# A nanobody against a helix-turn-helix regulator from Actinomycetes

The surface this nanobody covered was one face of a helix, together with part of the loop near the target's N terminus. The target was a helix-turn-helix transcriptional regulator from Actinomycetes, or possibly a single domain of it.

Target sequence: MDTNRARPWTTKEASEATGIPVGTLNYWRHIGAGPAYAKVGRKVLYDPATVWAWIDAHQRDPEAVGA

Starting nanobody: QVQLQESGGGLVQAGSSLRLACAATGSIVSDLIMGWYRQAPGKQRGMVAIILRNGRTHYADSVKGRFTISRDNAKNTVYLQMNSLKPEDTATYYCHAIDASYYGSGTKYYHYWGQGTQVTVSS

The two are predicted to dock like this:
């Protein structure tokens, strides 16, 4: 039901919300990486919660990168 | 199973503050990706604020600088501090949690919603 899900994001909206450039999101889809998405016809739609869960899982550990 | 109970909504004048609370049971809030969404009549539910498991926060542009999401692990509760409220903030506010768990070769995301609390801001 629509009442129990957040409004999906277009690629542009996902970019605006997360700070990830549109080109990066497009590239990730091309290579099979990045947050999960759905295709509905020609449209790419991101579920906001799925995007945030992906970001949460892929955050860099500061100790792993440097000091 | 995770259960979420919102509280703290009400009718306030523009410029006022409110603090919403979302008490969780069934899991520790620091193990969950939690957030607040809001839905005005005739609109879909939109993201307001998110707090990640490592404590990093993200906000919709419309609320940046006015709203603050925070987590109190001792009370197993997530808060939304809402300052400088505007009539445009009028909505039902929903607490949301994601439990990200591995099953087989992948991660599954279980989503939990509260029942919502009404915030009404009059001019």
């Amino acid at each position: 039901m629509d009442t129990n899900r957040a409004r999906p994001w277009t690629t542009k909206e996902a970019s605006e919300a997360t700070g990830i450039p549109v080109g990066t999101l497009n590239y990730w889809r091309h290579i099979g990486a990045g947050p999960a998405y759905a295709k509905v016809g020609r449209k790419v739609l991101y579920d906001p919660a799925t995007v945030w869960a992906w970001i949460d899982a892929h955050q860099r550990d500061p100790e792993a990168v440097g000091a | 199973q995770v259960q979420l109970q919102e509280s703290g909504g009400g009718l306030v004048q523009a410029g006022s503050s409110l603090r919403l609370a979302c008490a969780a049971t069934g899991s520790i809030v620091s193990d969950l990706i939690m957030g607040w969404y809001r839905q005005a009549p005739g609109k879909q539910r939109g993201m307001v604020a998110i707090i990640l498991r490592n404590g990093r926060t993200h906000y919709a542009d419309s609320v940046k600088g006015r709203f603050t999401i925070s987590r109190d692990n001792a009370k197993n509760t997530v808060y939304l501090q809402m300052n400088s409220l505007k009539p445009e903030d009028t909505a039902t506010y929903y607490c949301h949690a994601i439990d990200a768990s591995y099953y087989g070769s992948g991660t599954k995301y279980y989503h939990y919603w509260g029942q919502g609390t009404q915030v009404t801001v009059s001019s």

Numbering runs sequentially along each chain, without an antibody numbering scheme. The structures and binding effects described here were all computed, and none was measured.

The target's helix presented two small alanines, A49 and A53, a broad tryptophan, W52, and an acidic D56. At the start, the nanobody's CDR3 lay over the alanines, CDR1 touched A53 and D56, and CDR2 spanned W52 and D56. Framework residues also reached W52 and met N4, A6 and R7 in the target's loop. Each mutant was made from the current lead, the best design up to then, and compared with it.

## CDR2 beside the target's tryptophan

For L52→I, in CDR2, the prediction was weaker binding. The leucine had rested against the target's D56, whereas the isoleucine mutant could not be placed reliably on the target. Isoleucine is the same size but branches closer to the backbone, so shape may have mattered here.

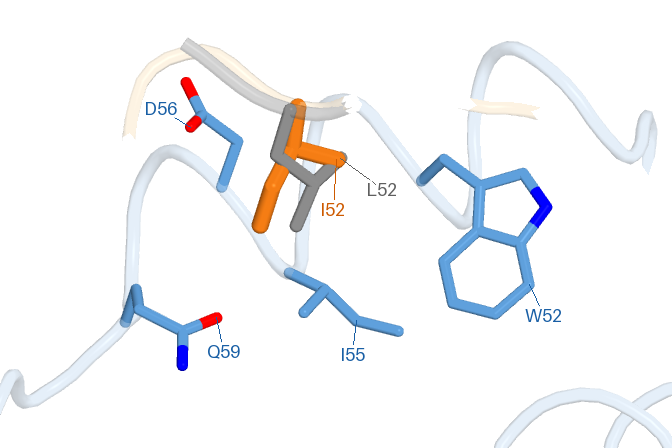
L52→I near the target's W52, I55, D56 and Q59, with the old side chain gray, the new one orange and target residues blue. Each close-up shows one of several predicted models, with close polar atoms joined by dashes; a bond that most other predictions lack is treated as absent in the text.

The I50→K mutant, also in CDR2, looked like a far worse binder than the current lead in the calculations. The isoleucine had lain against the target's W52, and with lysine no dependable complex emerged. A long, charged side chain was probably hard to accommodate in that nonpolar contact.

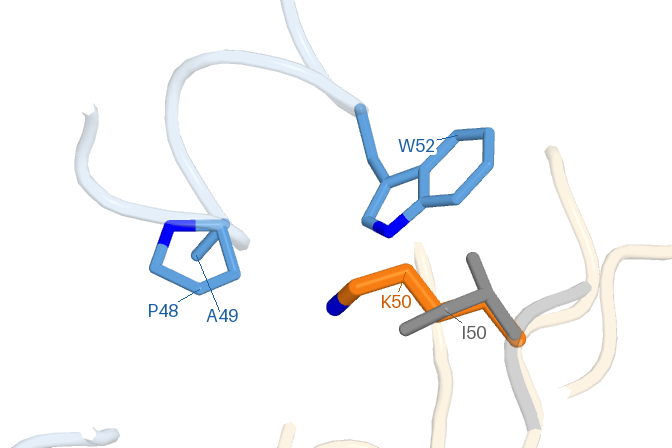
I50→K laid onto the earlier design's pose, with the target's P48, A49 and W52.

Summed up briefly, the prediction for I50→F was far worse. Again a defined contact with the target's W52 gave way to an uncertain arrangement. Phenylalanine is hydrophobic, so polarity alone could not explain both results at this position; limited room seemed a likelier common cause.

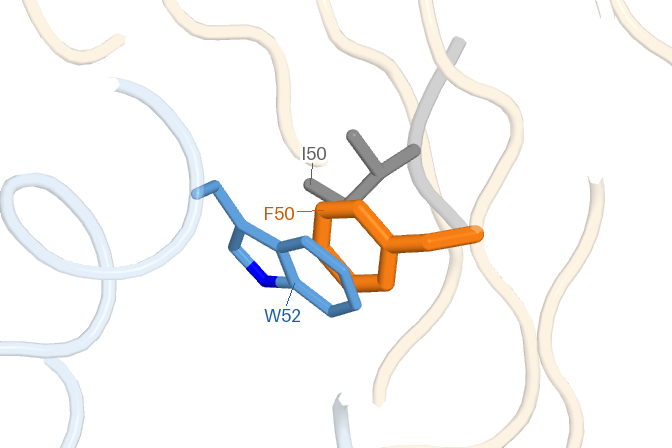
I50→F beside the target's W52.

The computed verdict on I50→V was that it strengthened binding. Valine kept the contact with the target's W52 despite having one carbon fewer, and the nanobody's Y109 gained a contact with the target's T50. Together with the lysine and phenylalanine results, this suggested a tight space where a smaller side chain let the surfaces settle together. V50 was carried forward.

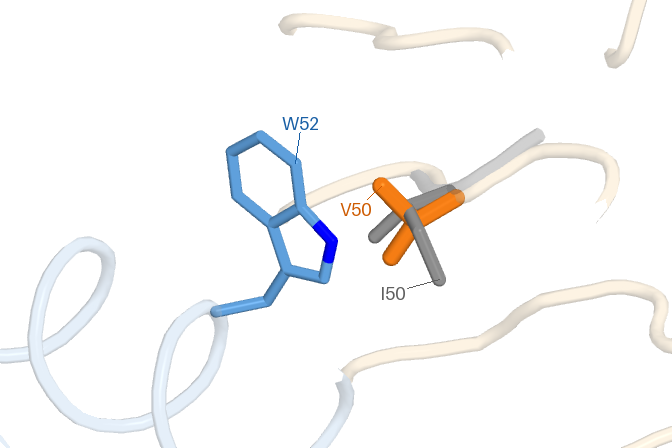
I50→V beside the target's W52.

## CDR1 on the helix face

The I33→V mutant, in CDR1, was modelled as a better binder than the current lead. Isoleucine had touched the target's A53 and D56, while valine touched only D56, but the nanobody's framework Y37 now formed a hydrogen bond to the backbone of the target's A49. Removing a little bulk may again have improved the seating of neighbouring residues. V33 joined V50 in the lead.

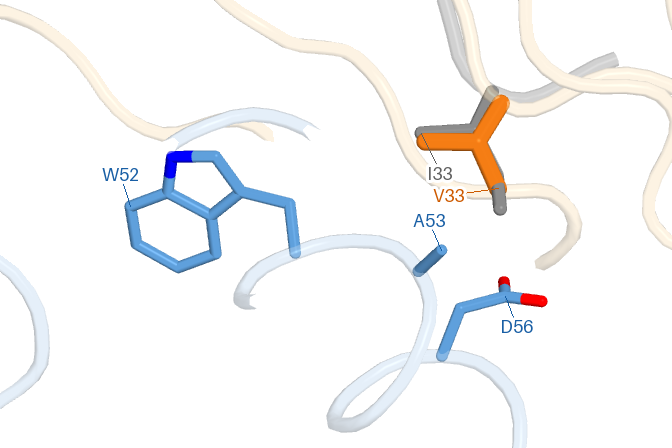
I33→V with the target's W52, A53 and D56.

In a word, the predicted effect of V33→N was neutral. Asparagine still lay against the target's D56. Elsewhere, the nanobody's Y37 lost its hydrogen bond to A49, its M47 came away from W52, and its R53 lost a backbone hydrogen bond to D56. The contacts did not explain why those losses cost so little. Valine stayed.

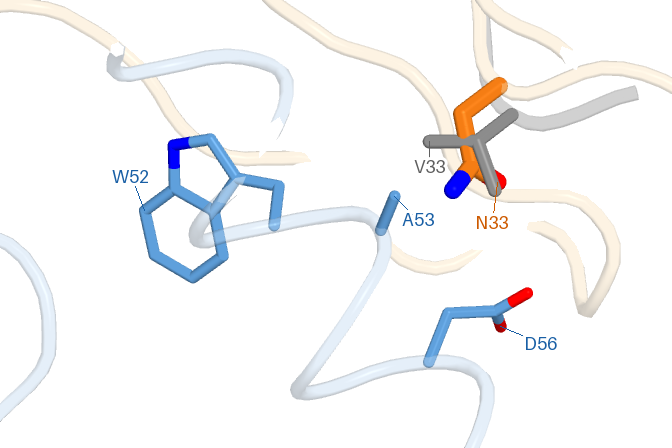
V33→N with the target's W52, A53 and D56.

## CDR3 and CDR2 along the helix

The expectation for H96→I, at the base of CDR3, was much weaker binding. Histidine had only grazed the target's A49, yet the isoleucine mutant had no well-defined position on the target. So light a contact could hardly account for this. The histidine may have supported the shape of CDR3, a role that a branched, nonpolar residue could not fill.

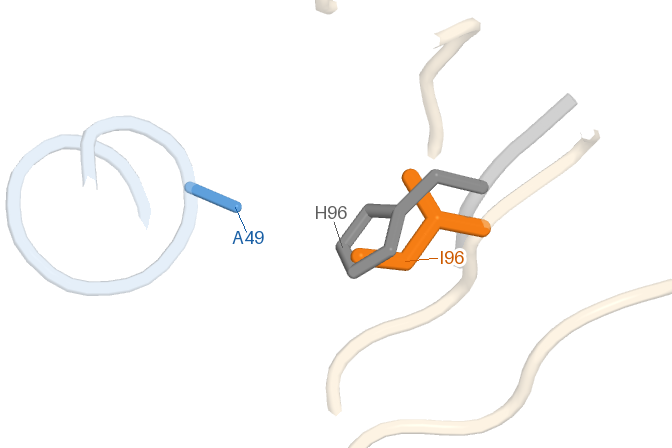
H96→I next to the target's A49.

The R53→Y mutant, in CDR2, came out of the modelling as a far poorer binder than the current lead. The arginine had rested against the target's D56, forming a salt bridge and a backbone hydrogen bond with it. Tyrosine offered no positive charge to pair with the carboxylate, which plausibly explained why no convincing complex was found.

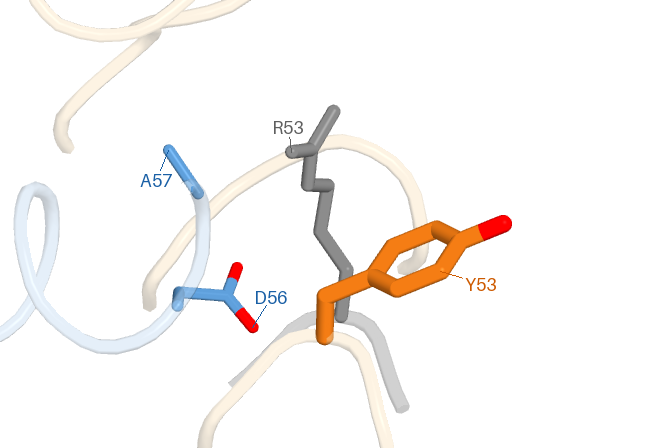
R53→Y with the target's D56 and A57.

L52→I was tried again, now alongside V33 and V50, and the one-word prediction was neutral. In this background leucine touched the target's W52 and D56, whereas isoleucine touched D56 and Q59. The nanobody's Y103 moved against D56 and hydrogen-bonded to it and to the backbone of the target's A53, but Y37 lost its bond to the target's A49. Gains and losses may have cancelled, and leucine remained.

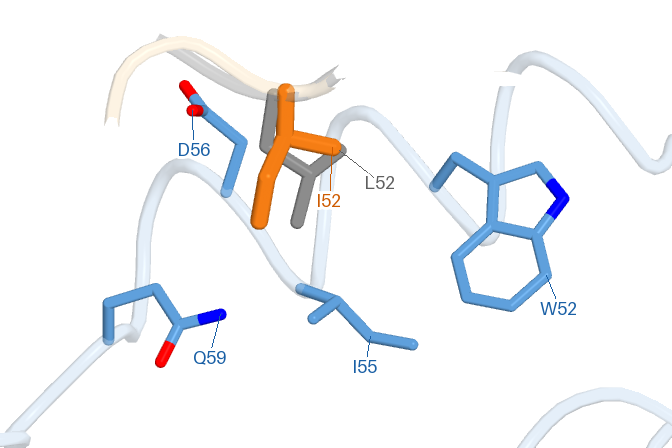
L52→I among the target's W52, I55, D56 and Q59.

For I98→T, in CDR3, the calculations pointed to stronger binding. Isoleucine had covered the target's A49 and A53, and threonine kept only A53. The nanobody's H111 gained a hydrogen bond to the target's T50, although its L52 lost touch with the target's W52. Threonine preserves the branched shape in a smaller, more polar form, which perhaps let CDR3 approach the helix more favorably. T98 was carried forward.

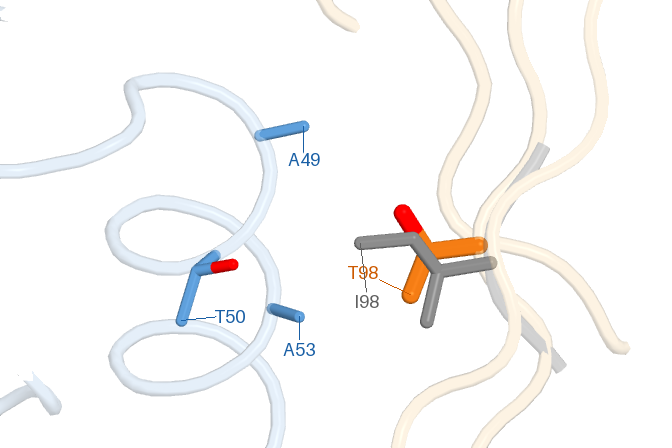
I98→T with the target's A49, T50 and A53.

With T98 in place, the L52→I mutant looked like a worse binder than the current lead in the prediction. Both side chains lay against the target's D56, and the nanobody's V33 even picked up a contact with the target's W52, so the contacts gave no clear reason. The cost of this substitution seemed to depend on its background, but in none was it an improvement.

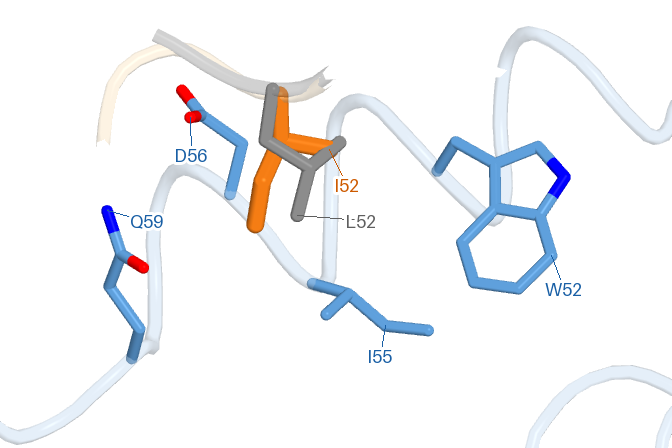
L52→I shown with the target's W52, I55, D56 and Q59.

My one-word summary of the computed result for T98→D would be worse. Aspartate touched the target's A53 just as threonine had. The difference may have lain in the cost of partly burying a negative charge against an alanine, which offers nothing to compensate it. The lead kept threonine.

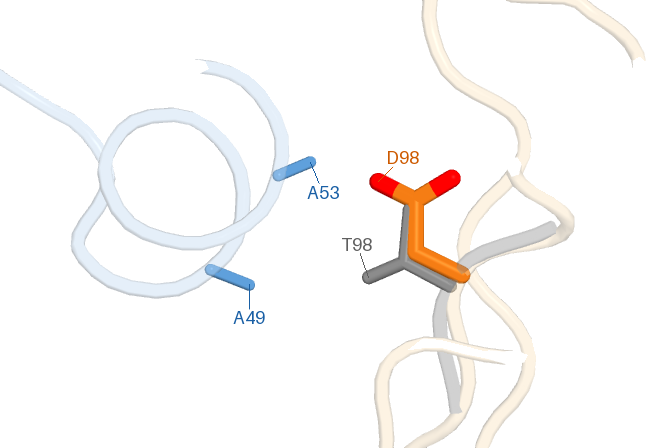
T98→D with the target's A49 and A53.

## The CDR2 edge of the interface

The prediction for R56→S, in CDR2, was that it left binding about unchanged. Arginine and serine each only brushed the target's Q59, and the nanobody's L52 regained its contact with the target's W52. This arginine apparently contributed little at the rim, but replacing it brought no advantage, so it stayed.

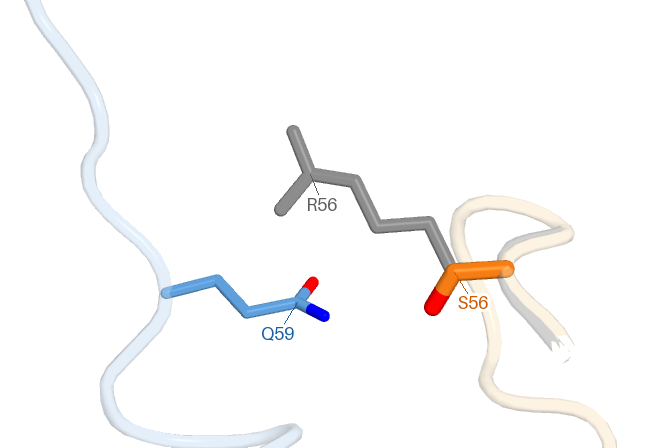
R56→S near the target's Q59.

The L52→G mutant was modelled as a far worse binder than the current lead. Where leucine had sat against the target's D56, glycine scarcely reached it, and the nanobody shifted on the target. Losing the side chain probably removed a support and may also have loosened CDR2. Beside the milder isoleucine results, this suggested that the position needed bulk.

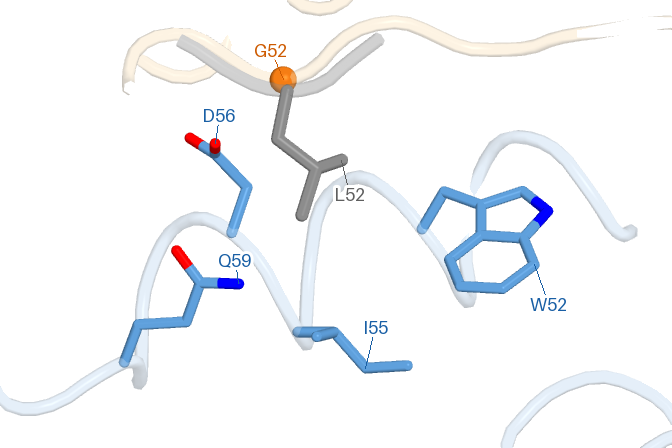
L52→G with the target's W52, I55, D56 and Q59.

In a word, R56→T was predicted to be neutral. The arginine's glancing contact with the target's Q59 disappeared, and threonine made no consistent contact of its own. As with serine, that fitted a peripheral position where neither length nor charge mattered much. The lead was unchanged.

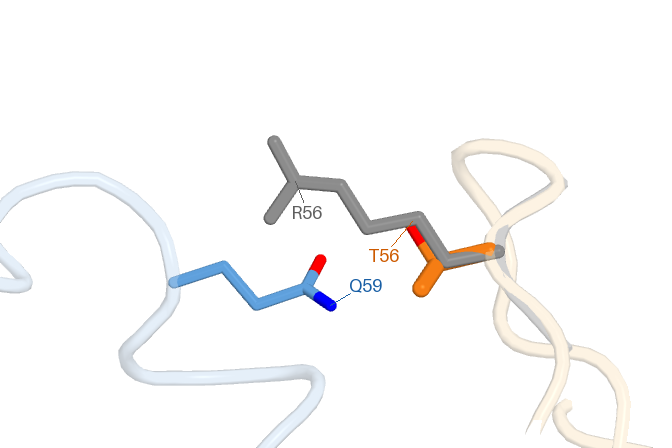
R56→T near the target's Q59.

For R53→N, the expected effect was a large loss of binding. The lead had the arginine's salt bridge and backbone hydrogen bond to the target's D56, while the mutant could not be positioned with any certainty. Asparagine can donate hydrogen bonds, but it is short and uncharged. With tyrosine faring similarly, the charge pairing seemed the likeliest missing ingredient.

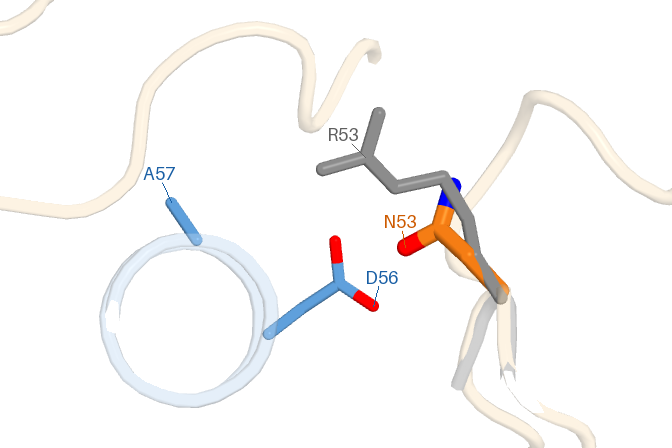
R53→N laid onto the earlier design's pose, with the target's D56 and A57.

The H58→W mutant, in CDR2, looked neither better nor worse than the current lead in the modelling. Tryptophan preserved the histidine's contact with the target's W52 and also reached the target's T18. There was evidently room for a larger ring, but the added surface brought no predicted gain, and histidine was retained.

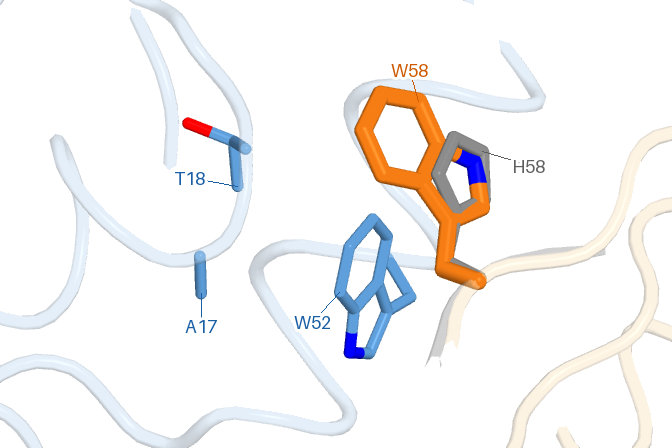
H58→W with the target's A17, T18 and W52.

## The interface as a whole

The best design carried I33→V, I50→V and I98→T. It was predicted to bind far better than the starting nanobody, although confidence in its modelled interface was only moderate.

Final nanobody: QVQLQESGGGLVQAGSSLRLACAATGSIVSDLVMGWYRQAPGKQRGMVAVILRNGRTHYADSVKGRFTISRDNAKNTVYLQMNSLKPEDTATYYCHATDASYYGSGTKYYHYWGQGTQVTVSS

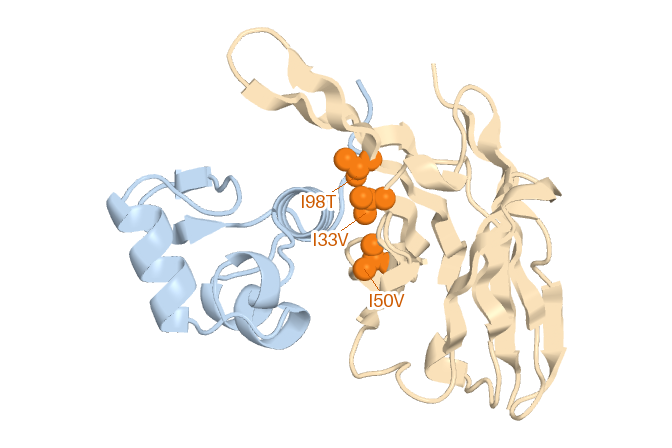
The final complex, with the target pale blue, the nanobody pale orange and the side chains that differ from the start as orange spheres.

The predictions favored compact side chains against this helix: valine at nanobody position 50 beside the target's W52, valine at 33 beside D56, and threonine at 98 over A53. Each replaced an isoleucine, and each came with a new contact made by another residue. Around them, the nanobody's M47 and H58 lay against the target's W52, while its Y37, Y109 and H111 engaged the target's A49, T50 and A53. The nanobody's Q44, R45 and W113 held the target's N-terminal loop, though their importance was never tested by substitution.

The predictions also favored keeping arginine at nanobody position 53 to pair with the target's D56, a full-sized side chain at 52, preferably leucine, and histidine at 96. Positions 56 and 58 tolerated the alternatives tried, as did 33 with asparagine. They argued against long or bulky residues at 50, a negative charge at 98, glycine at 52, isoleucine at 96, and giving up the salt bridge to the target's D56.